The target is the biofilm development protein YmgB/AriR from Cyanophyceae.

Target sequence: MRTSPNQSNLTISQIVERIVSSGKLARREHLMLTSAILSDDKISEEERYQINRVFDYLQTGRLKFVD

Starting antibody Fv, numbered sequentially along each chain: VH: QVQLVQSGAEVKKPGASVKVSCKASGYSFTELYLNWVRQAPRQGLEWMGMIAGEDGWTRYAQKFKDRVTMTRDTSTSTVYMELSSLRSEDTAVYYCARQAGDYFFNIFDYWGQGTLVTVSS VL: DIVMTQTPLSLSVTPGQPASISCRSSESLLNIFGLSSLYWYLHKPGQPPQLLIYLVSNRASGVPDRFSGSGSGTDFTLKISRVEAEDVGVYYCMQFSEGSLTFGGGTKVEIK

In silico complex, binder last:
């Protein structure tokens, strides 16, 4: 059986939990999440919620953007 | 149907405190923020602060940070705003507003009916 | 704190004529997404404020196309191409970025 190796590098939920628990959003993570939402119709409702949660945390000042 | 229902009008004396409630229905209360905005007579809108439904995290406008406290009760889907050391210039209509949006923005899409607080001797 | 300055303070407009409202911020409103976090609300007496425009130029659902927003950086404009009686009220610009939220002072629009 030929499995599809294209998992999105790691689950969106795993990335989001790391960001939220660290309290920091790296530039690289920001670019990756922004790229994911450009494919909006290809992400699940749960993924959309998790990405939005990160962006809400950033916009409300609950996360620190780091270089 | 999203609704935000606020407690009734209050009359207070200078130096007292007021606590206004905002009961939310029609959406998952813990997923969104609620904000408080006031308008004094013949003046503009003033943002007072926000509270997260998720965990009760708050951020207050600098002008009010020493006098305002916001809390929430997830069992009743209700947010409270308490303003202490009232002055006559605190006479205003106080609104709660739901923060909603998408990845890049947040807006106030539903508002409570407003609560008139009058501070007079 | 970001200061939002609106001009004019009031407009008296003949029905069917255009109106233009300026909003200037004390610092750039460009957010980390490369978008300007600038919003317009209309507040009619006896009603809660209603959203007109989000992210500078996007009309909210149900807002007529006679309303348009533009601008960048620190200088923003709301235009009403043909003012109607239902457009009377106070217009507010608002910024929301990085835990900071500020309304402009408001512009009262009325029909003469």
């Amino acid at each position: 059986m030929r499995t599809s190796p294209n998992q999105s590098n790691l689950t969106i939920s795993q990335i989001v939990e790391r960001i939220v628990s660290s309290g920091k959003l790296a530039r690289r993570e920001h670019l990756m999440l922004t790229s994911a939402i450009l494919s909006d119709d290809k992400i699940s409702e749960e993924e959309r919620y998790q990405i939005n949660r990160v962006f809400d945390y950033l916009q409300t000042g609950r996360l620190k953007f780091v270089d | 149907q999203v609704q935000l229902v606020q407690s009734g009008a209050e009359v207070k004396k200078p130096g007292a405190s007021v606590k206004v409630s905002c009961k939310a229905s029609g959406y998952s209360f813990t997923e969104l923020y609620l904000n408080w905005v006031r308008q004094a007579p013949r003046q503009g809108l003033e943002w007072m602060g926000m509270i997260a439904g998720e965990d009760g995290w708050t951020r207050y406008a600098q002008k009010f940070k020493d006098r305002v406290t916001m809390t929430r009760d997830t069992s009743t889907s209700t947010v409270y705003m308490e303003l202490s050391s009232l002055r006559s210039e605190d006479t205003a209509v106080y609104y709660c507003a739901r923060q909603a949006g998408d990845y890049f923005f947040n807006i106030f899409d539903y508002w409570g009916q407003g609560t008139l607080v009058t501070v007079s001797s | 704190d970001i200061v939002m300055t609106q001009t004019p303070l009031s407009l008296s407009v003949t029905p069917g004529q255009p109106a233009s409202i300026s909003c200037r911020s004390s610092e750039s409103l460009l957010n980390i997404f490369g978008l300007s976090s600038l919003y317009w609300y209309l507040h009619k007496p006896g009603q809660p404020p209603q959203l007109l425009i989000y992210l500078v130029s996007n009309r909210a659902s149900g807002v007529p196309d006679r309303f348009s927003g533009s601008g960048s950086g620190t200088d923003f404009t709301l235009k009403i191409s043909r003012v109607e009686a239902e457009d009377v009220g106070v217009y507010y610009c608002m910024q929301f970025s990085e835990g900071s939220l500020t309304f402009g002072g408001g512009t009262k629009v009325e029909i003469k």

Every structure and binding effect described here is computed, and none has been measured.

## Variant 1: H:R59F + H:F104L

H:R59F + H:F104L: keep or toss, binding-wise? Prediction: toss; binding worsens greatly.

In the starting antibody, H:R59 in CDR-H2 hydrogen-bonds to the backbone of T60, and H:F104 in CDR-H3 rests against I37. (H: and L: mark the binder's heavy and light chains; unprefixed residues are the target's.) The variant cannot be placed reliably on the target, so its contacts are unknown, and neither swap can be blamed alone. The starting design remains the incumbent, the best so far.

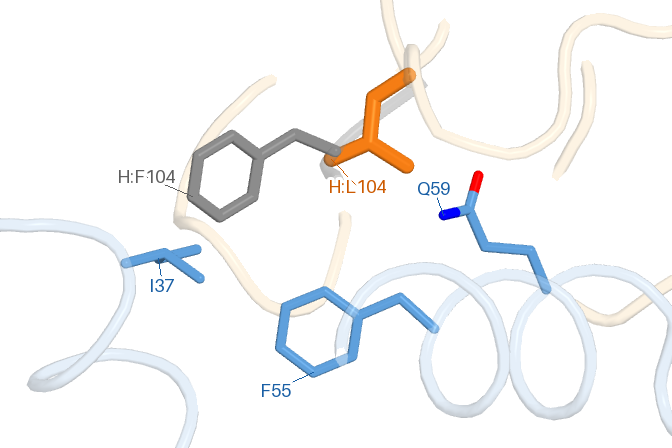
H:F104L is overlaid on the earlier design's pose near target I37, F55 and Q59, with the old side chain gray, the new one orange and target residues blue. Dashes in these pictures mark polar contacts in a single prediction; a bond that most other predictions lack is treated as absent in the text.

## Variant 2: H:F104Y + L:F33N

Is binding better after H:F104Y + L:F33N, or not? Prediction: better, yes.

H:Y104 adds a hydroxyl to the ring and trades I37 for glancing contact with T34 and L38. In CDR-L1, L:F33 lies against H30, F55 and Q59, whereas the smaller, polar L:N33 only brushes H30 and T34. Meanwhile H:Y103 leaves I51 and the side of N52 for L38, and H:E54 loses its hydrogen bond to Y57. These shifts offer no clear explanation, so the credit stays with the pair. Both swaps are carried forward.

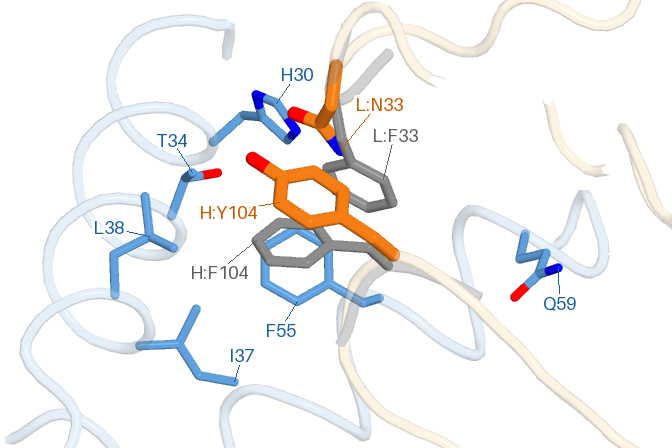
L:F33N and H:F104Y are shown with target H30, T34, I37, L38, F55 and Q59.

## Variant 3: H:N106G

Is binding preserved, improved or reduced following H:N106G? Prediction: reduced.

In the incumbent, H:N106 in CDR-H3 sits against Q59 and hydrogen-bonds to it. Glycine makes no lasting contact, and H:Y103 loses I37, L38 and its backbone bond to N52. New hydrogen bonds, from the H:G101 backbone to N52 and from L:Y39 to Q59, apparently do not compensate. Glycine may loosen the loop as well as removing a useful amide. Asparagine stays.

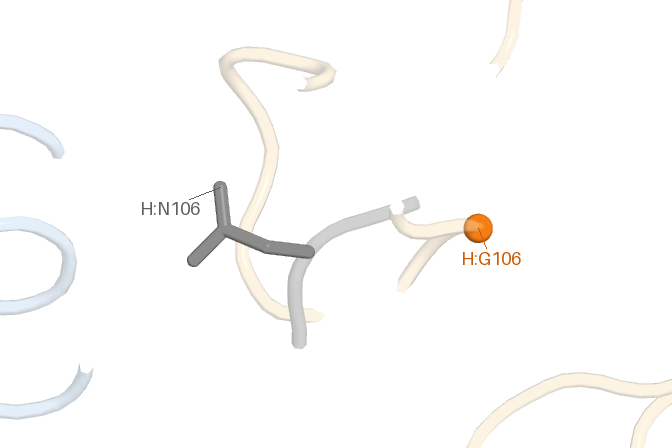
H:N106G is shown with the old binder overlaid on the new pose and no target residue near enough to draw.

## Variant 4: H:E31F

In which direction, if any, does H:E31F move binding? Prediction: downward; binding deteriorates.

Glutamate and phenylalanine at this CDR-H1 position both lean on Y49, so the contacts do not explain the result. An aromatic neighbour on the target is no guarantee that a ring will help. H:E31 is retained.

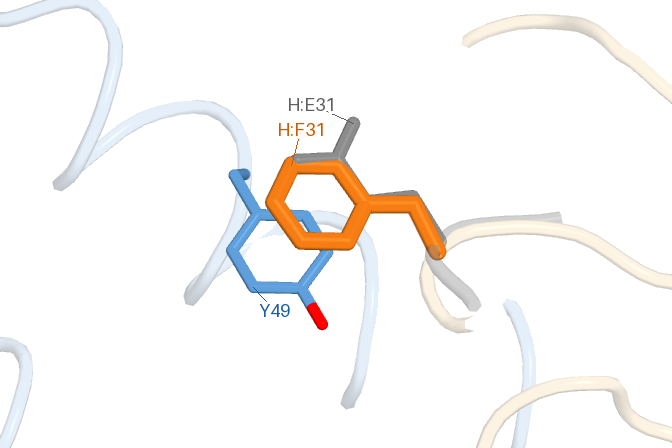
H:E31F is shown beside target Y49.

## Variant 5: L:I32F

What happens to binding when the binder carries L:I32F? Prediction: it stays about level.

L:I32 in CDR-L1 touches H30 and F65. Phenylalanine keeps H30 and exchanges F65 for L58. One hydrophobic contact seems to stand in for another, suggesting that either nonpolar shape fits. The incumbent is unchanged.

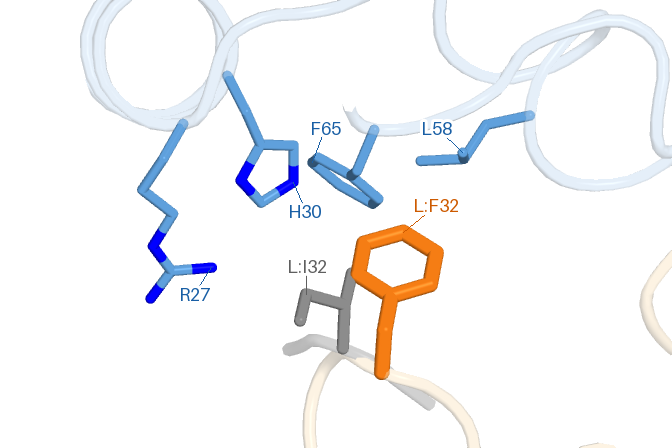
L:I32F is shown among target R27, H30, L58 and F65.

## Variant 6: H:R59Y

Briefly: H:R59Y and binding? Prediction: the swap impairs it.

Arginine's long side chain donates a hydrogen bond to the T60 backbone, while tyrosine finds no stable partner. Losing that bond is the likely cost. It may also contribute to the outcome of variant 1, which puts another ring here. H:R59 stays.

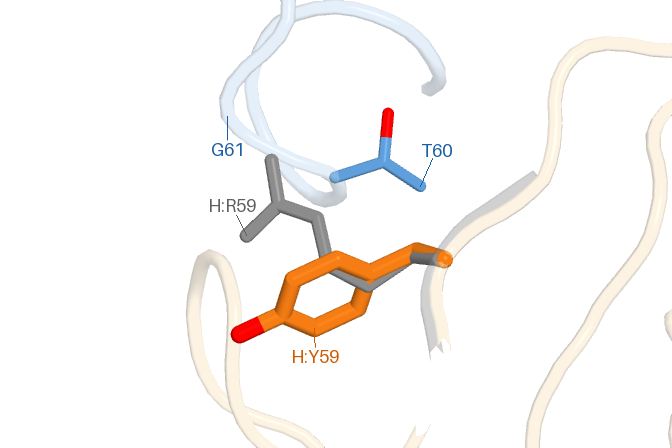
H:R59Y is shown near target T60 and G61.

## Variant 7: L:S37M

L:S37M: keep or toss for binding? Prediction: keep; binding improves.

The short serine in CDR-L1 has no consistent contact with the target, but the longer, flexible methionine reaches Q59 and settles against it. H:Y104 also gains a hydrogen bond to H30 and contact with F55. The benefit may come from filling space beside Q59, from seating CDR-H3 better, or from both. L:M37 joins the incumbent.

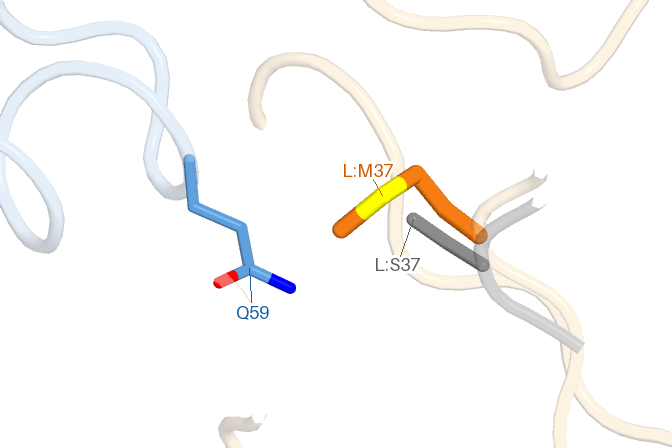
L:S37M is shown beside target Q59.

## Variant 8: H:W57Y

Is binding better after H:W57Y, or not? Prediction: no, it is worse.

The broad indole of H:W57 in CDR-H2 covers T60 and R62. Tyrosine keeps only R62, and although H:Y33 gains a hydrogen bond to T60, that seems a poor substitute for the larger ring's surface. Tryptophan remains.

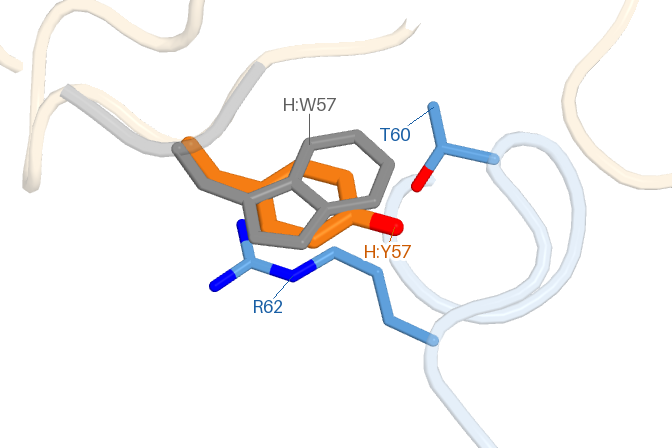
H:W57Y is shown with target T60 and R62.

## Variant 9: H:D102E

Does H:D102E preserve, improve or reduce binding? Prediction: binding is improved.

H:D102 in CDR-H3 forms a salt bridge with R48 and a hydrogen bond to N52. Glutamate keeps the bridge and, in place of the hydrogen bond, lies along both residues. H:Y104 also picks up L58. The extra methylene plausibly allows a closer fit without sacrificing the charge pair. This swap is carried forward.

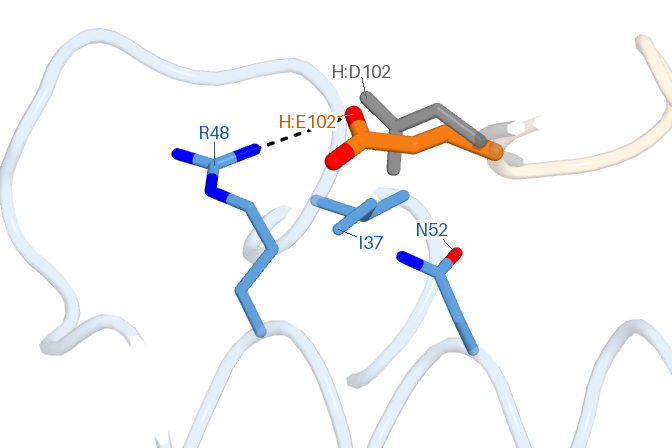
H:D102E is shown with target I37, R48 and N52.

## Variant 10: L:S97T

Which way, if any, does binding shift with L:S97T? Prediction: there is no appreciable shift.

Serine and threonine at this CDR-L3 position both merely graze Q59. The added methyl group appears to find nothing to grip or obstruct, and the incumbent keeps serine.

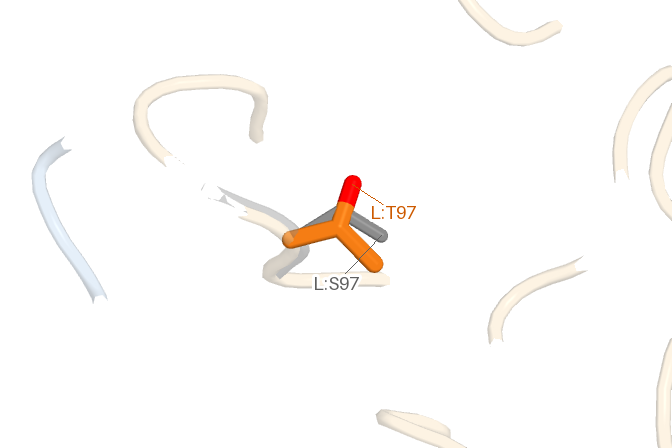
L:S97T is shown with no target residue close enough to draw.

## Variant 11: H:Q99R

What becomes of binding when the binder carries H:Q99R? Prediction: it deteriorates sharply.

H:Q99 in CDR-H3 only skims T60. Arginine makes a salt bridge with D56 and a hydrogen bond to Q59, and H:E54 regains its bond to Y57. However, H:E102 no longer nestles against R48 and N52, and H:Y103 loses T34. The bulky arginine may displace the rest of the loop, costing more than its new bonds return. The swap is dropped.

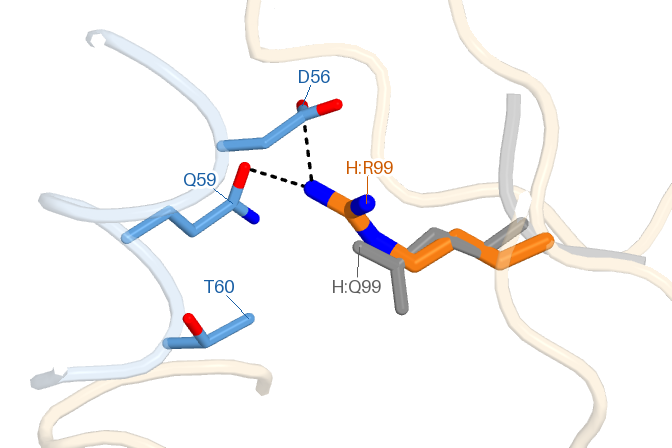
H:Q99R is shown with target D56, Q59 and T60.

## Variant 12: H:Y33E + H:Y103L

In short, what does H:Y33E + H:Y103L do to binding? Prediction: it impairs it severely.

H:Y33 in CDR-H1 rests on D56 and T60 and hydrogen-bonds to R62. Glutamate instead puts a negative charge near the acidic D56. H:Y103 spans T34, I37, L38 and F55, with a backbone bond to N52, while leucine retains only F55. H:E102 also loses its hold on R48 and N52, salt bridge included, though H:E54 bonds to Y57. Repulsion and lost hydrophobic contact could both matter, but this variant cannot separate them. Both tyrosines stay.

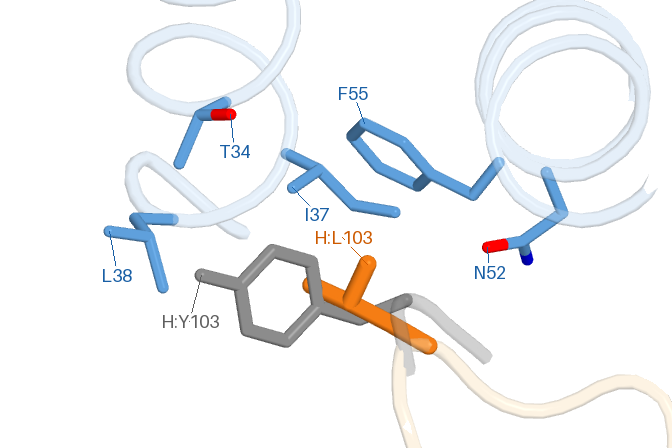
H:Y103L is shown with target T34, I37, L38, N52 and F55.

## Variant 13: H:W57N

H:W57N: keep or toss, as far as binding goes? Prediction: toss; binding is far worse.

A small amide replaces the indole that covers T60 and R62, and no trustworthy bound arrangement emerges. Together with the milder loss from tyrosine, this suggests that the site rewards a large, flat side chain.

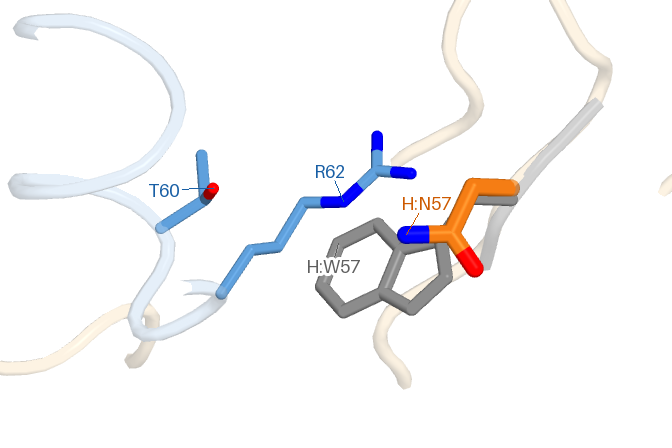
H:W57N is overlaid on the earlier design's pose near target T60 and R62.

## Variant 14: L:M37H

Is binding any better after L:M37H? Prediction: no, it worsens.

Methionine fits against Q59, whereas histidine hardly reaches it. The rigid, more polar ring presumably cannot follow the same path. Serine also falls short here, which points to reach and flexibility as the useful properties. Methionine is retained.

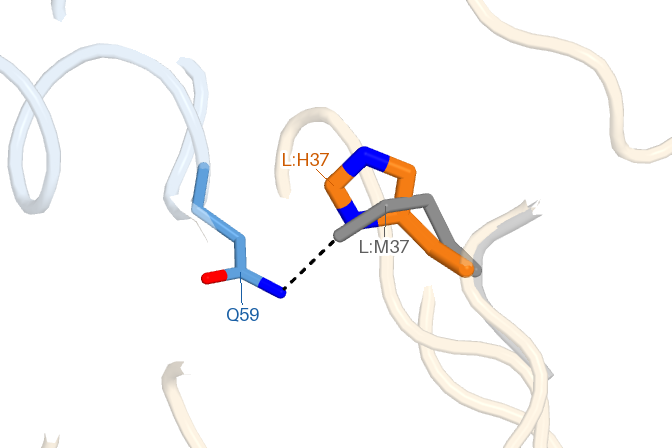
L:M37H is shown beside target Q59.

## Variant 15: L:G99I

Following L:G99I, is binding preserved, improved or reduced? Prediction: roughly preserved.

L:G99 in CDR-L3 shares a main-chain hydrogen bond with Q59. Isoleucine loses it and makes no persistent contact, but L:F96 gains contact with T60. The changes may offset each other. The incumbent keeps glycine.

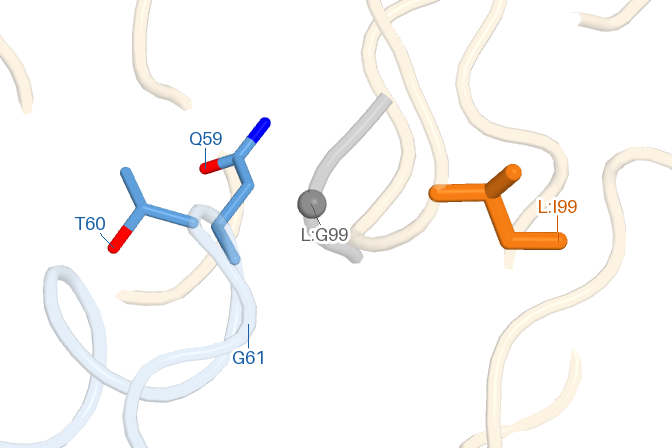
L:G99I is shown with target Q59, T60 and G61.

## Variant 16: H:Y103Q

For H:Y103Q, what is the direction of any change in binding? Prediction: steeply downward.

Tyrosine covers the largely nonpolar patch of T34, I37, L38 and F55, while glutamine only brushes F55 and lacks the backbone bond to N52. Its neighbours slip too: H:E102 fits less closely against R48, and H:Y104 loses L58 and its bond to H30. This single swap suggests that the ring anchors the loop, consistent with the lost contacts seen for leucine. H:Y103 stays.

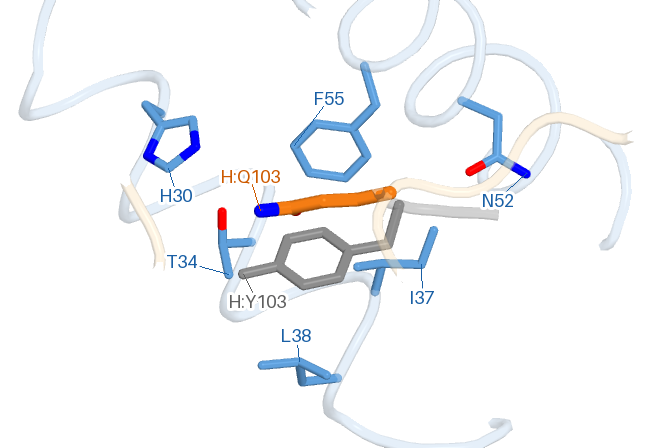
H:Y103Q is shown with target H30, T34, I37, L38, N52 and F55.

## Variant 17: L:F96R

What happens to binding with L:F96R in place? Prediction: it deteriorates greatly.

L:F96 in CDR-L3 presses against Q59 and hydrogen-bonds to it through the backbone. The arginine variant yields no dependable complex, so its contacts cannot be read. One possibility is that this closely fitted region tolerates a charged group poorly. Phenylalanine remains.

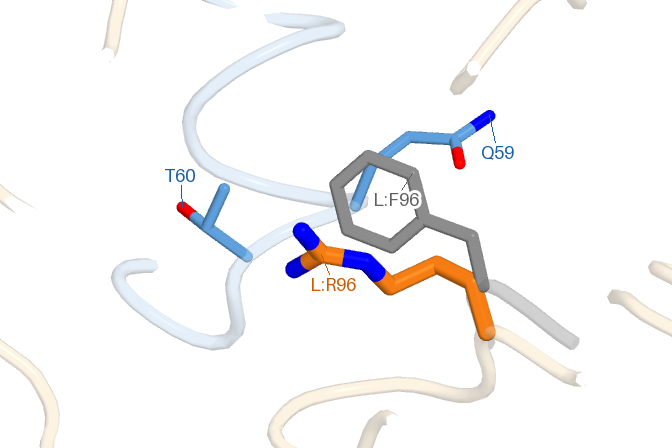
L:F96R is shown with target Q59 and T60.

## The resulting design

The best design is variant 9, which carries H:D102E + H:F104Y + L:F33N + L:S37M. It is predicted to bind far better than the start, with moderate confidence in the modelled interface.

Final sequence: VH: QVQLVQSGAEVKKPGASVKVSCKASGYSFTELYLNWVRQAPRQGLEWMGMIAGEDGWTRYAQKFKDRVTMTRDTSTSTVYMELSSLRSEDTAVYYCARQAGEYYFNIFDYWGQGTLVTVSS VL: DIVMTQTPLSLSVTPGQPASISCRSSESLLNINGLSMLYWYLHKPGQPPQLLIYLVSNRASGVPDRFSGSGSGTDFTLKISRVEAEDVGVYYCMQFSEGSLTFGGGTKVEIK

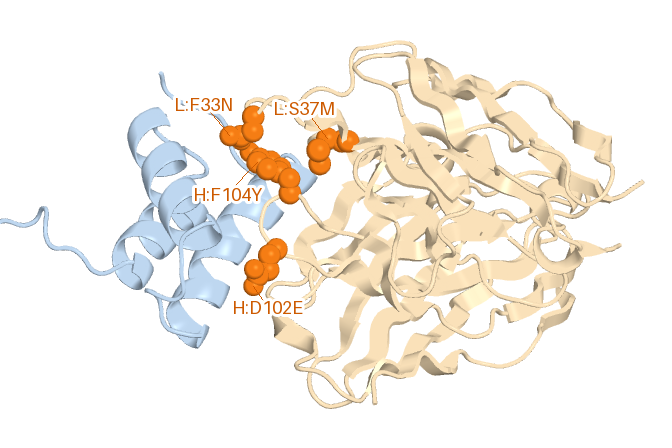
The whole final complex is shown with the target pale blue, the binder pale orange and the side chains that differ from the start as orange spheres.

## What this target wants

The predictions favor an aromatic anchor at H:Y103 over T34, I37, L38 and F55. On one side of it, glutamate at H:102 suits R48 better than aspartate. On the other, H:Y104 bonds to H30 and meets F55 and L58, although its benefit is seen only together with L:F33N.

Around T60 and R62, they favor the broad ring of H:W57 and the long hydrogen-bond donor H:R59. The modelled interface also uses H:Y33 here, and pairs the acidic H:E54 and H:D55 with R53 and R62, though none of these is tested alone. Q59 is best served by the amide of H:N106, the flexible nonpolar L:M37 and the ring of L:F96.

The swaps tried at L:I32, L:S97 and L:G99 make little predicted difference. The predictions argue against shrinking H:W57 or H:Y103, stripping the side chain from H:N106, placing rings at H:E31, H:R59 or L:M37, and probably putting an acid beside D56. They also disfavor arginine at L:F96 or H:Q99, even when, as at H:Q99, it offers a new salt bridge.